# A nanobody against a GGDEF domain: changes at the interface

The target is a GGDEF domain-containing protein from the bacterium Caldifermentibacillus hisashii; domains of this family typically make the signaling molecule cyclic di-GMP. The sequence used may be one domain of a longer protein.

Target sequence: MMLDIDYFKSINDQYGHQSGNEILIQMSDLLREIVGNRGTLTRYGGEEFIIILPDVKKEEAIQMGESIRQTIENFSFYMHDNLADERKTISTKITVSIGVASAPADTDNAISLIRYADRALYLGAKRVGRNKVAEKSFLAI

The binder is a nanobody, a single antibody domain that reaches its target mainly through three loops, CDR1, CDR2 and CDR3. Both chains are numbered sequentially.

Starting nanobody: DVQLVESGGGLVQPGGSLRLSCAASESLLGIDSMAWYRQGPGEQRELVAVITSSGIPLYADSVKGRFTISRDNAKNMVYLLMSNLRPEDTAVYYCNRLLGEPWGQGTQVTVSS

The predicted pose of the binder on its target:
């Protein structure tokens, strides 16, 4: 799975980069707790994470992605308003977009697997409203 | 293959309390995040509470402050203590691993005057 925090740039722009870092720390801790020993969590970029779930069929991976999305949607994140005159703790809701790819259903190549998950995330979730789990695109040319 | 059996549901008045129980067939509860879900009539199944493998509880906003999730790894049990129940809490409640597979029968909770 490829996971991306929805509207993360807006958090940084509105509350400052330190507040964005507070969200990233909480997201990382939450994702480690969610994944546990079921798989491997890796940070792929600034606001992107990779979750590898061994021995999971595609249909199961989609359900697991939805459980992850809902858990995050229901979690209350806290940050400080680091751009205000008076430092305040703000409770906020964060959503994520998730792209799912599976071997062998989508590909039998580990490198291609990440690429397919990233395309599913971008085309299937981020471009169509975010806060979604998406799988392979049917828009192959 | 982990099997999960929900129990403890029933009919209760508004403002009342119930404790739901989830029995696991294996000791995997110590290493898996567990969750309670609920499904009202004609509704989609929604996440209610999570307890992580390390014992950290997480709650949906609709139940925060009223429900308490806990686990007893020695007994392979997960609990949901529901307090100050409201008619909108009426649903079939399901226990599962957070990244889990088959759903059990659930346990019915009905909150009515």
């Amino acid at each position: 799975m490829m996971l991306d925090i929805d509207y993360f740039k807006s958090i940084n722009d509105q509350y400052g980069h330190q507040s964005g870092n507070e969200i990233l720390i909480q997201m990382s801790d939450l994702l480690r707790e969610i994944v546990g020993n079921r798989g491997t969590l890796t940070r792929y970029g600034g606001e992107e994470f990779i979750i590898i779930l061994p021995d999971v069929k595609k249909e199961e991976a989609i359900q697991m992605g939805e459980s992850i999305r809902q858990t995050i949607e229901n979690f209350s994140f806290y940050m400080h308003d680091n751009l205000a005159d008076e430092r305040k703790t703000i409770s906020t809701k964060i959503t994520v977009s998730i792209g799912v790819a599976s071997a062998p259903a989508d590909t039998d190549n580990a490198i291609s697997l990440i690429r397919y998950a990233d395309r599913a995330l971008y085309l299937g979730a981020k471009r169509v409203g975010r806060n979604k789990v998406a799988e392979k695109s049917f828009l192959a040319i | 293959d982990v099997q999960l059996v929900e129990s403890g549901g029933g009919l209760v008045q508004p403002g009342g309390s119930l404790r739901l129980s989830c029995a696991a067939s294996e000791s995997l509860l110590g290493i898996d995040s567990m969750a309670w879900y609920r499904q009202g009539p004609g509704e989609q199944r929604e996440l209610v509470a999570v307890i992580t493998s390390s014992g950290i509880p997480l709650y949906a906003d609709s139940v925060k402050g009223r429900f308490t999730i806990s686990r007893d790894n020695a007994k392979n049990m997960v609990y949901l203590l529901m307090s100050n129940l409201r008619p909108e809490d009426t649903a079939v409640y399901y226990c599962n691993r957070l990244l889990g597979e088959p759903w059990g029968q659930g346990t019915q909770v009905t909150v009515s005057s």

All structures are modelled, and every effect on binding reported here comes from a computed estimate of the interface, not from a laboratory measurement.

The site joins two target helices and nearby loops. One helix offers E33 and I34, followed by R38 in a loop; the other offers E60, M64, S67, I68, Q70 and T71, with F75 and S76 just beyond. In the starting model, binder S33, T52 and S54 hydrogen-bond to E33, L58 rests on F75, and L98 and L99 cover I34, with L99 also reaching R38, M64 and I68. Framework residues frame the site: Y37 bonds to S67, L47 lies on Q70 and T71, and D61 forms a salt bridge with K93.

## The three loops around E33, F75 and I34

The first variant is S33D+S54D+L58Y+L99F, spread over all three loops. Its predicted affinity falls sharply, so the starting nanobody remains the best design so far. S33 and S54 both bond to E33 beforehand, S33 through the target's backbone. Afterwards the model settles on no reliable pose, so the new contacts cannot be read. Two added acids near the acidic E33 probably repel it, though the four changes cannot be separated.

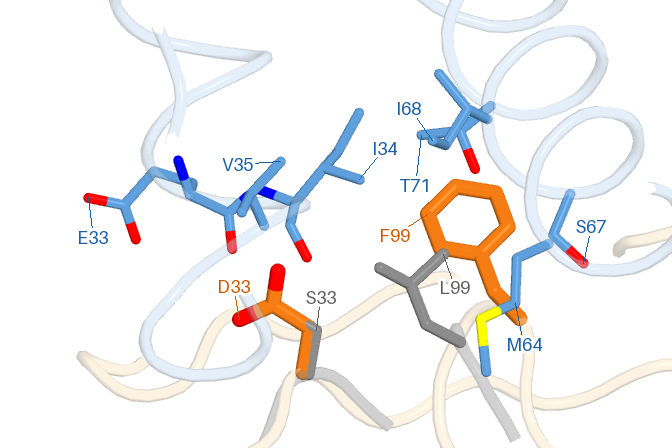
Changes L99F and S33D, with the variant laid onto the earlier pose: old side chains gray, new ones orange, and target residues E33, I34, V35, M64, S67, I68 and T71 blue. Throughout, dashed lines are the polar contacts of just the one model drawn; the text counts only contacts that most of the models share.

The next variant, S33A+L58M, pairs a CDR1 change with a CDR2 change. Its predicted affinity stays about the same, and it is not carried forward. A33 loses the bond to E33's backbone and only grazes E33 and I34. M58 keeps F75 and adds L30 and T71. The flexible, greasy methionine may offset the lost polar contact, but the pair does not show each change's share.

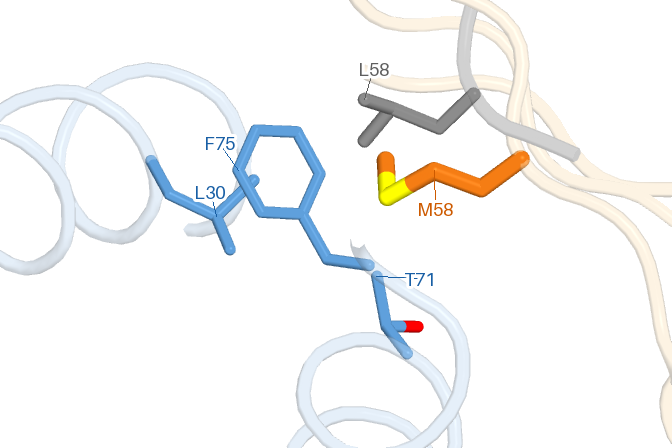
Change L58M in CDR2, with target residues L30, T71 and F75.

## CDR2 near F75 and CDR3 near E60

I56L+E101G is computed to be favorable, a clear gain, and it becomes the best design so far. In CDR3, E101 sits close to the target's E60, two negative charges side by side; G101 has no steady contact. In CDR2, I56 touches nothing consistently, while L56 lightly meets F75. Relief of the charge repulsion is a plausible reason, but the variant does not isolate it from the change at 56.

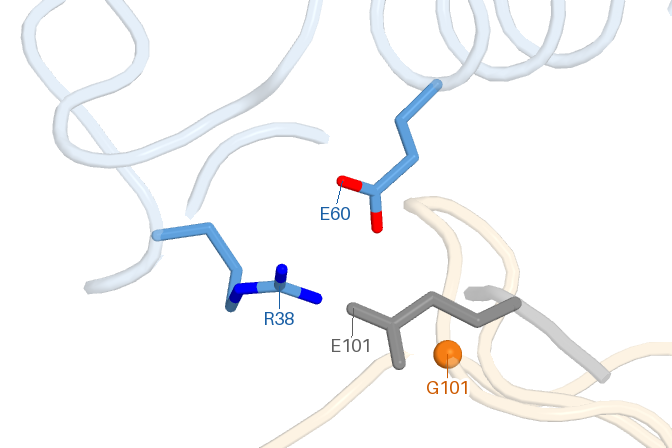
Change E101G in CDR3, with target residues R38 and E60.

## The two leucines of CDR3

In this new background, L99 lies against I34, V35, R38, M64 and I68, and its backbone bonds to R38. The variant L58T+L99K is predicted to weaken binding greatly, and the best design so far stands. No trustworthy pose emerges for either new residue. Lysine brings a positive charge to a mostly greasy pocket that also holds the positive R38, which likely hurts; the smaller, more polar threonine facing F75 may contribute too.

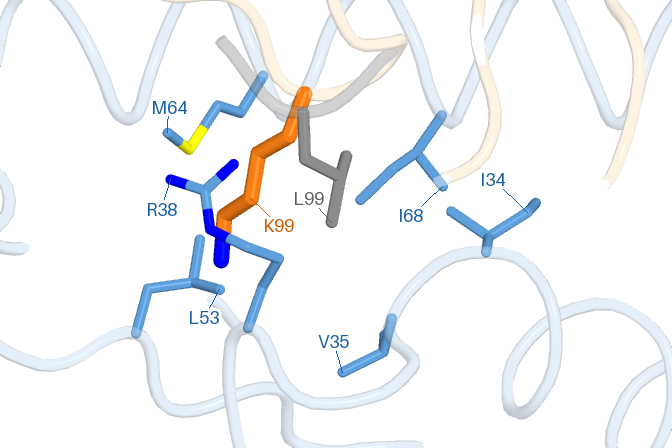
Change L99K in CDR3, with the variant laid onto the earlier pose, and target residues I34, V35, R38, L53, M64 and I68.

L98T alters the neighboring leucine by itself. Predicted affinity decreases steeply, and the variant is dropped. L98 rests on I34 and S67 and also bonds to S67 through its backbone; with threonine, the pose is no longer dependable. Here the loss belongs to one change. Threonine is smaller and more polar, so it probably covers I34 less well.

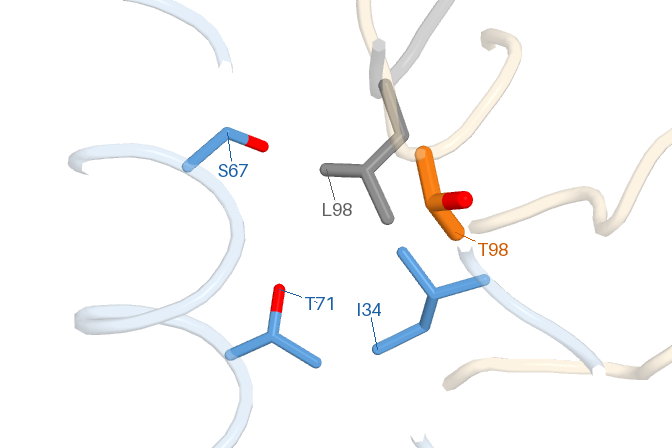
Change L98T in CDR3, with target residues I34, S67 and T71.

## CDR2 across from E33 and F75

T52K places a lysine opposite E33. It is computed to be unfavorable, a plain loss, and T52 stays. Threonine both touches E33 and hydrogen-bonds to it; lysine keeps the touch but not the bond, and L98 loses its contact with S67. Opposite charges might be expected to help, yet any attraction seems not to repay what is lost.

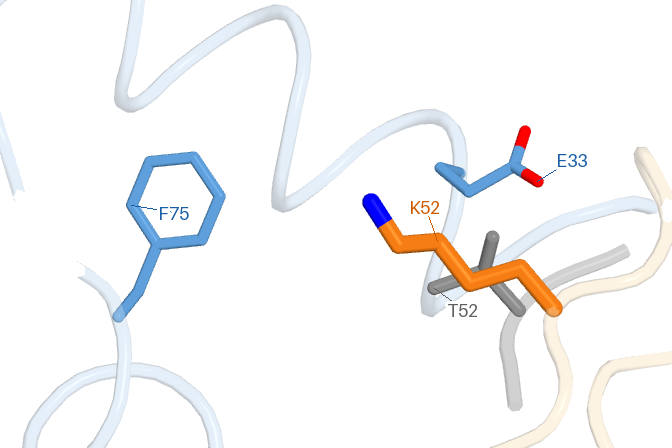
Change T52K in CDR2, with target residues E33 and F75.

The variant I31S+T52S+Y59F+G100T touches all three loops again. Predicted affinity falls by a large margin, leaving the best design so far unchanged. Before the changes, I31 grazes N37, Y59 grazes N74, and G100 lies lightly against R38 and M64, while T52 holds E33. The new pose is too uncertain to show what replaces these contacts. Threonine is bulkier than glycine and may crowd position 100, but nothing here separates the four changes.

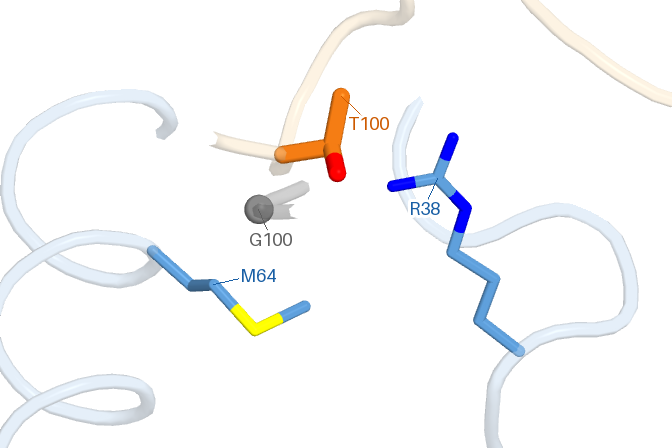
Change G100T in CDR3, with target residues R38 and M64.

S53L+L58K stays within CDR2. The pair is predicted to weaken binding, clearly though not drastically, and is set aside. S53 only brushes E33, whereas L58 rests on F75. Neither new residue has a contact that can be read with confidence. Swapping a greasy side chain for a charged one beside the aromatic F75 is a likely cost, although L53 may share the blame.

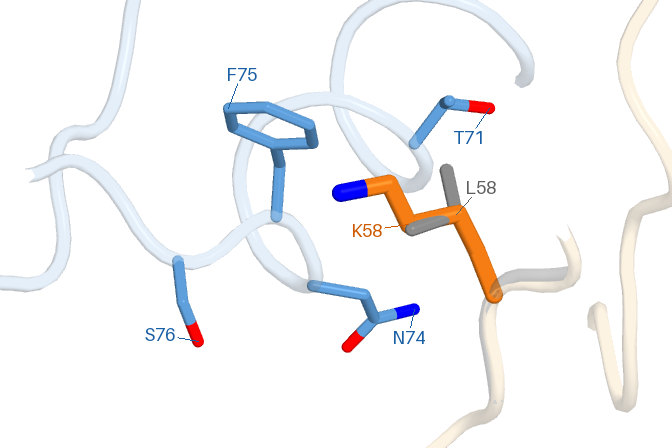
Change L58K in CDR2, with the variant laid onto the earlier pose, and target residues T71, N74, F75 and S76.

## The pocket around L99

L99F tests the aromatic residue at this position alone. Predicted affinity drops far below that of the best design so far, which keeps L99. The leucine touches I34, V35, R38, M64 and I68; the phenylalanine's placement is unresolved. Both side chains are greasy, so polarity is an unlikely cause. Size and shape are the better suspects: a flat, larger ring may not fit where leucine does.

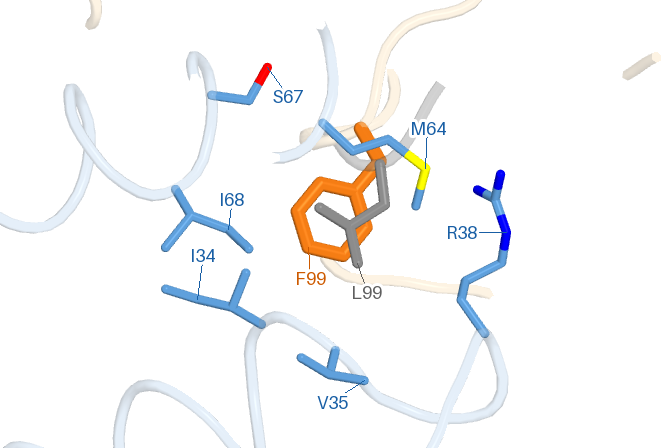
Change L99F in CDR3, with target residues I34, V35, R38, M64, S67 and I68.

L99E puts an acid in the same place. It is computed to be strongly unfavorable, and leucine stays again. The model gives no dependable contacts for E99. A negative charge could attract R38, but it would also face I34, V35, M64 and I68, which offer it little, and that mismatch probably dominates.

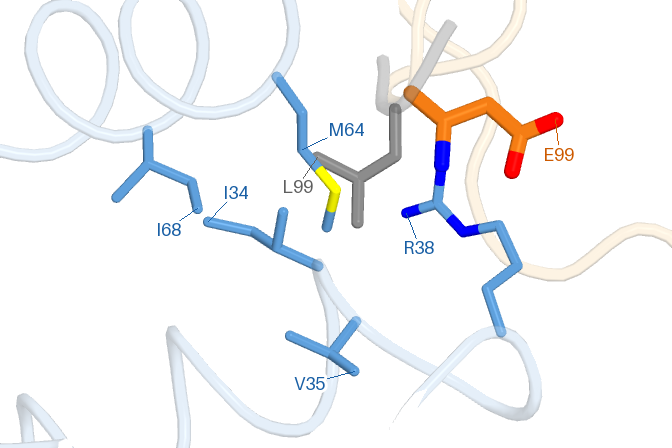
Change L99E in CDR3, with target residues I34, V35, R38, M64 and I68.

## CDR1 beside R38

D32I, a single change in CDR1, is predicted to weaken binding severely, so D32 is retained. The aspartate makes only light contact with R38, and the isoleucine's pose is unresolved. Losing a negative charge near a positive one is a reasonable explanation, but so slight a contact does not fully account for so large a fall.

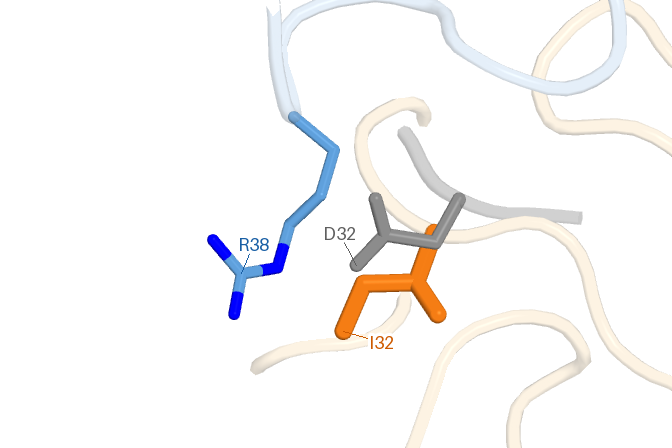
Change D32I in CDR1, with target residue R38.

## CDR2 and CDR3 between E33 and I68

With S54N+L99G, predicted affinity falls heavily, and the best design so far is unchanged. S54 bonds to E33, and L99 fills the pocket between I34 and I68; the variant's own contacts cannot be trusted. Glycine has no side chain with which to cover that greasy surface, a probable source of loss, while the effect of N54 remains unknown.

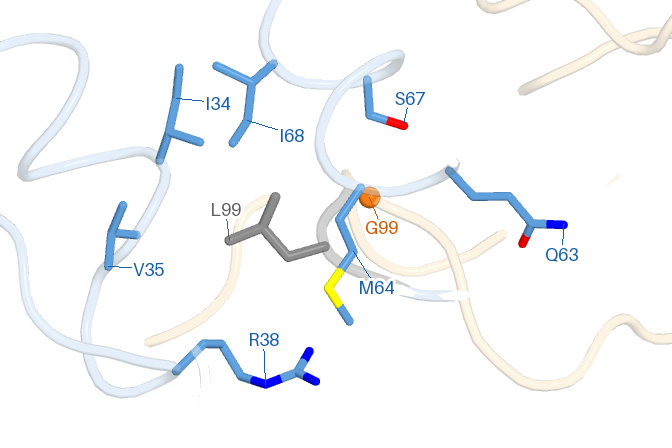
Change L99G in CDR3, with the variant laid onto the earlier pose, and target residues I34, V35, R38, Q63, M64, S67 and I68.

## CDR2 over F75

L58I exchanges one greasy side chain for another of equal size but different branching. Predicted affinity rises clearly, and I58 is carried forward. L58 touches F75 alone, while I58 reaches T71 and N74 as well. As the only change, it earns the credit, and its shape seems to suit this patch better.

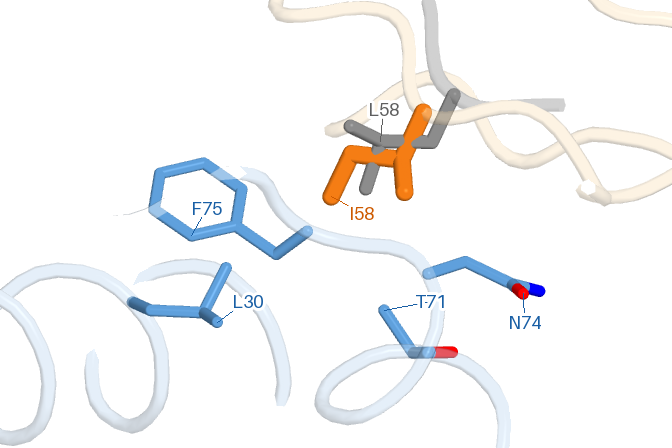
Change L58I in CDR2, with target residues L30, T71, N74 and F75.

## CDR1 and CDR2 along E33

The variant S33A+S53R+S54H+P57L is predicted to strengthen binding, another clear gain, and all four changes enter the best design so far. H54 keeps the bond to E33 and adds broader contact with it. A33 gives up its bond to E33's backbone and grazes I34; R53 moves from E33 to a light touch on N37; L57, like P57, meets nothing steadily. Elsewhere, D32 gains G36, L56 settles on F75, and L98 regains its backbone bond to S67, while L99 lets go of I34. The larger histidine may help by covering more of E33, but the changes are not isolated.

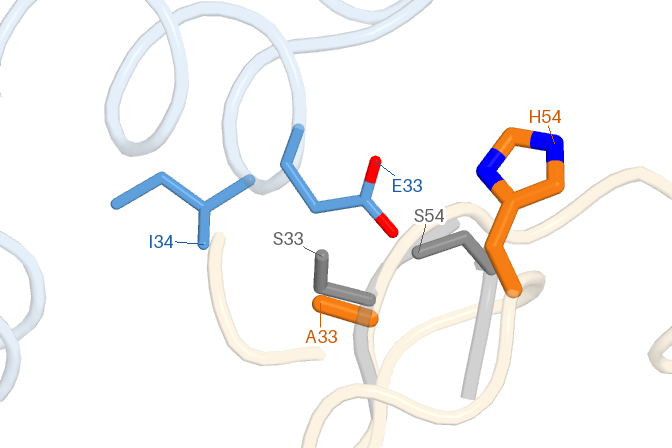
Changes S54H in CDR2 and S33A in CDR1, with target residues E33 and I34.

## E33 and the R38 pocket

T52S+L99N sharply lowers predicted affinity and is not kept. This time the contacts can be read. S52 still touches E33 but loses the hydrogen bond. N99 bonds to I34's backbone and to R38, yet gives up V35 and I68, and binder R97 now crowds the like-charged R38. New polar bonds apparently do not replace the greasy contact, though S52 may also contribute.

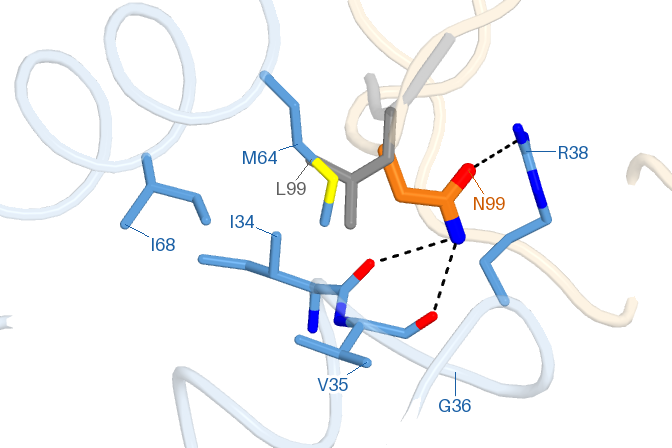
Change L99N in CDR3, with target residues I34, V35, G36, R38, M64 and I68.

L99F returns in the current background. It is computed to be unfavorable, a plain loss, and L99 stays. F99 keeps V35, R38, M64 and I68, adds L53 on the target, and bonds to R38 through its backbone, but L98 loses S67. The contacts at 99 do not explain the drop; the bulkier ring may disturb its neighbor.

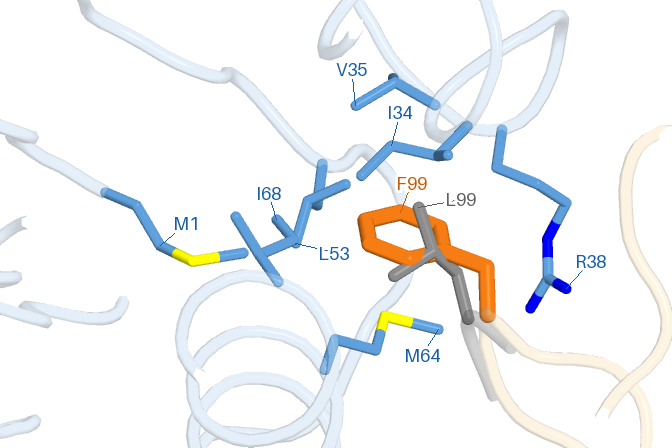
Change L99F in CDR3, with target residues M1, I34, V35, R38, L53, M64 and I68.

## The final complex

The overall best design combines I56L+E101G, L58I and S33A+S53R+S54H+P57L. Its predicted affinity is far above the starting nanobody's, and its modelled interface is held with moderate confidence.

Final nanobody: DVQLVESGGGLVQPGGSLRLSCAASESLLGIDAMAWYRQGPGEQRELVAVITRHGLLIYADSVKGRFTISRDNAKNMVYLLMSNLRPEDTAVYYCNRLLGGPWGQGTQVTVSS

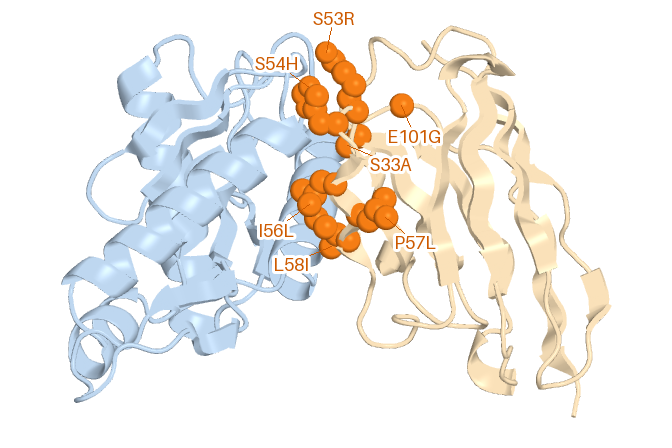
The whole final complex, with the target pale blue, the binder pale orange, and side chains that differ from the start shown as orange spheres.

## What this target wants from a binder

The predictions favor a greasy core in CDR3. Position 99 wants leucine: phenylalanine and glutamate each lose when tried alone, and lysine, glycine and asparagine appear only in losing combinations. Position 98 also favors leucine over threonine.

Around E33, the predictions favor side chains that hydrogen-bond without adding negative charge. T52 is best kept, since lysine alone loses there and serine appears only in losing groups. Histidine at 54 belongs to a winning group, so its own value is likely but unproven. The bond from S33 seems dispensable in some combinations.

Over F75, a compact, greasy side chain suits position 58, with isoleucine the clearest choice. Lysine, threonine and tyrosine there occur only in losing combinations. L56 also reaches F75, but its separate benefit is untested.

Charge deserves care near the loops. D32 is worth keeping beside G36, N37 and R38, and an acid at 101 is best avoided near E60, though that lesson comes from a paired change. The final model still places R97 near R38 and K64 near K93, like charges that remain open questions.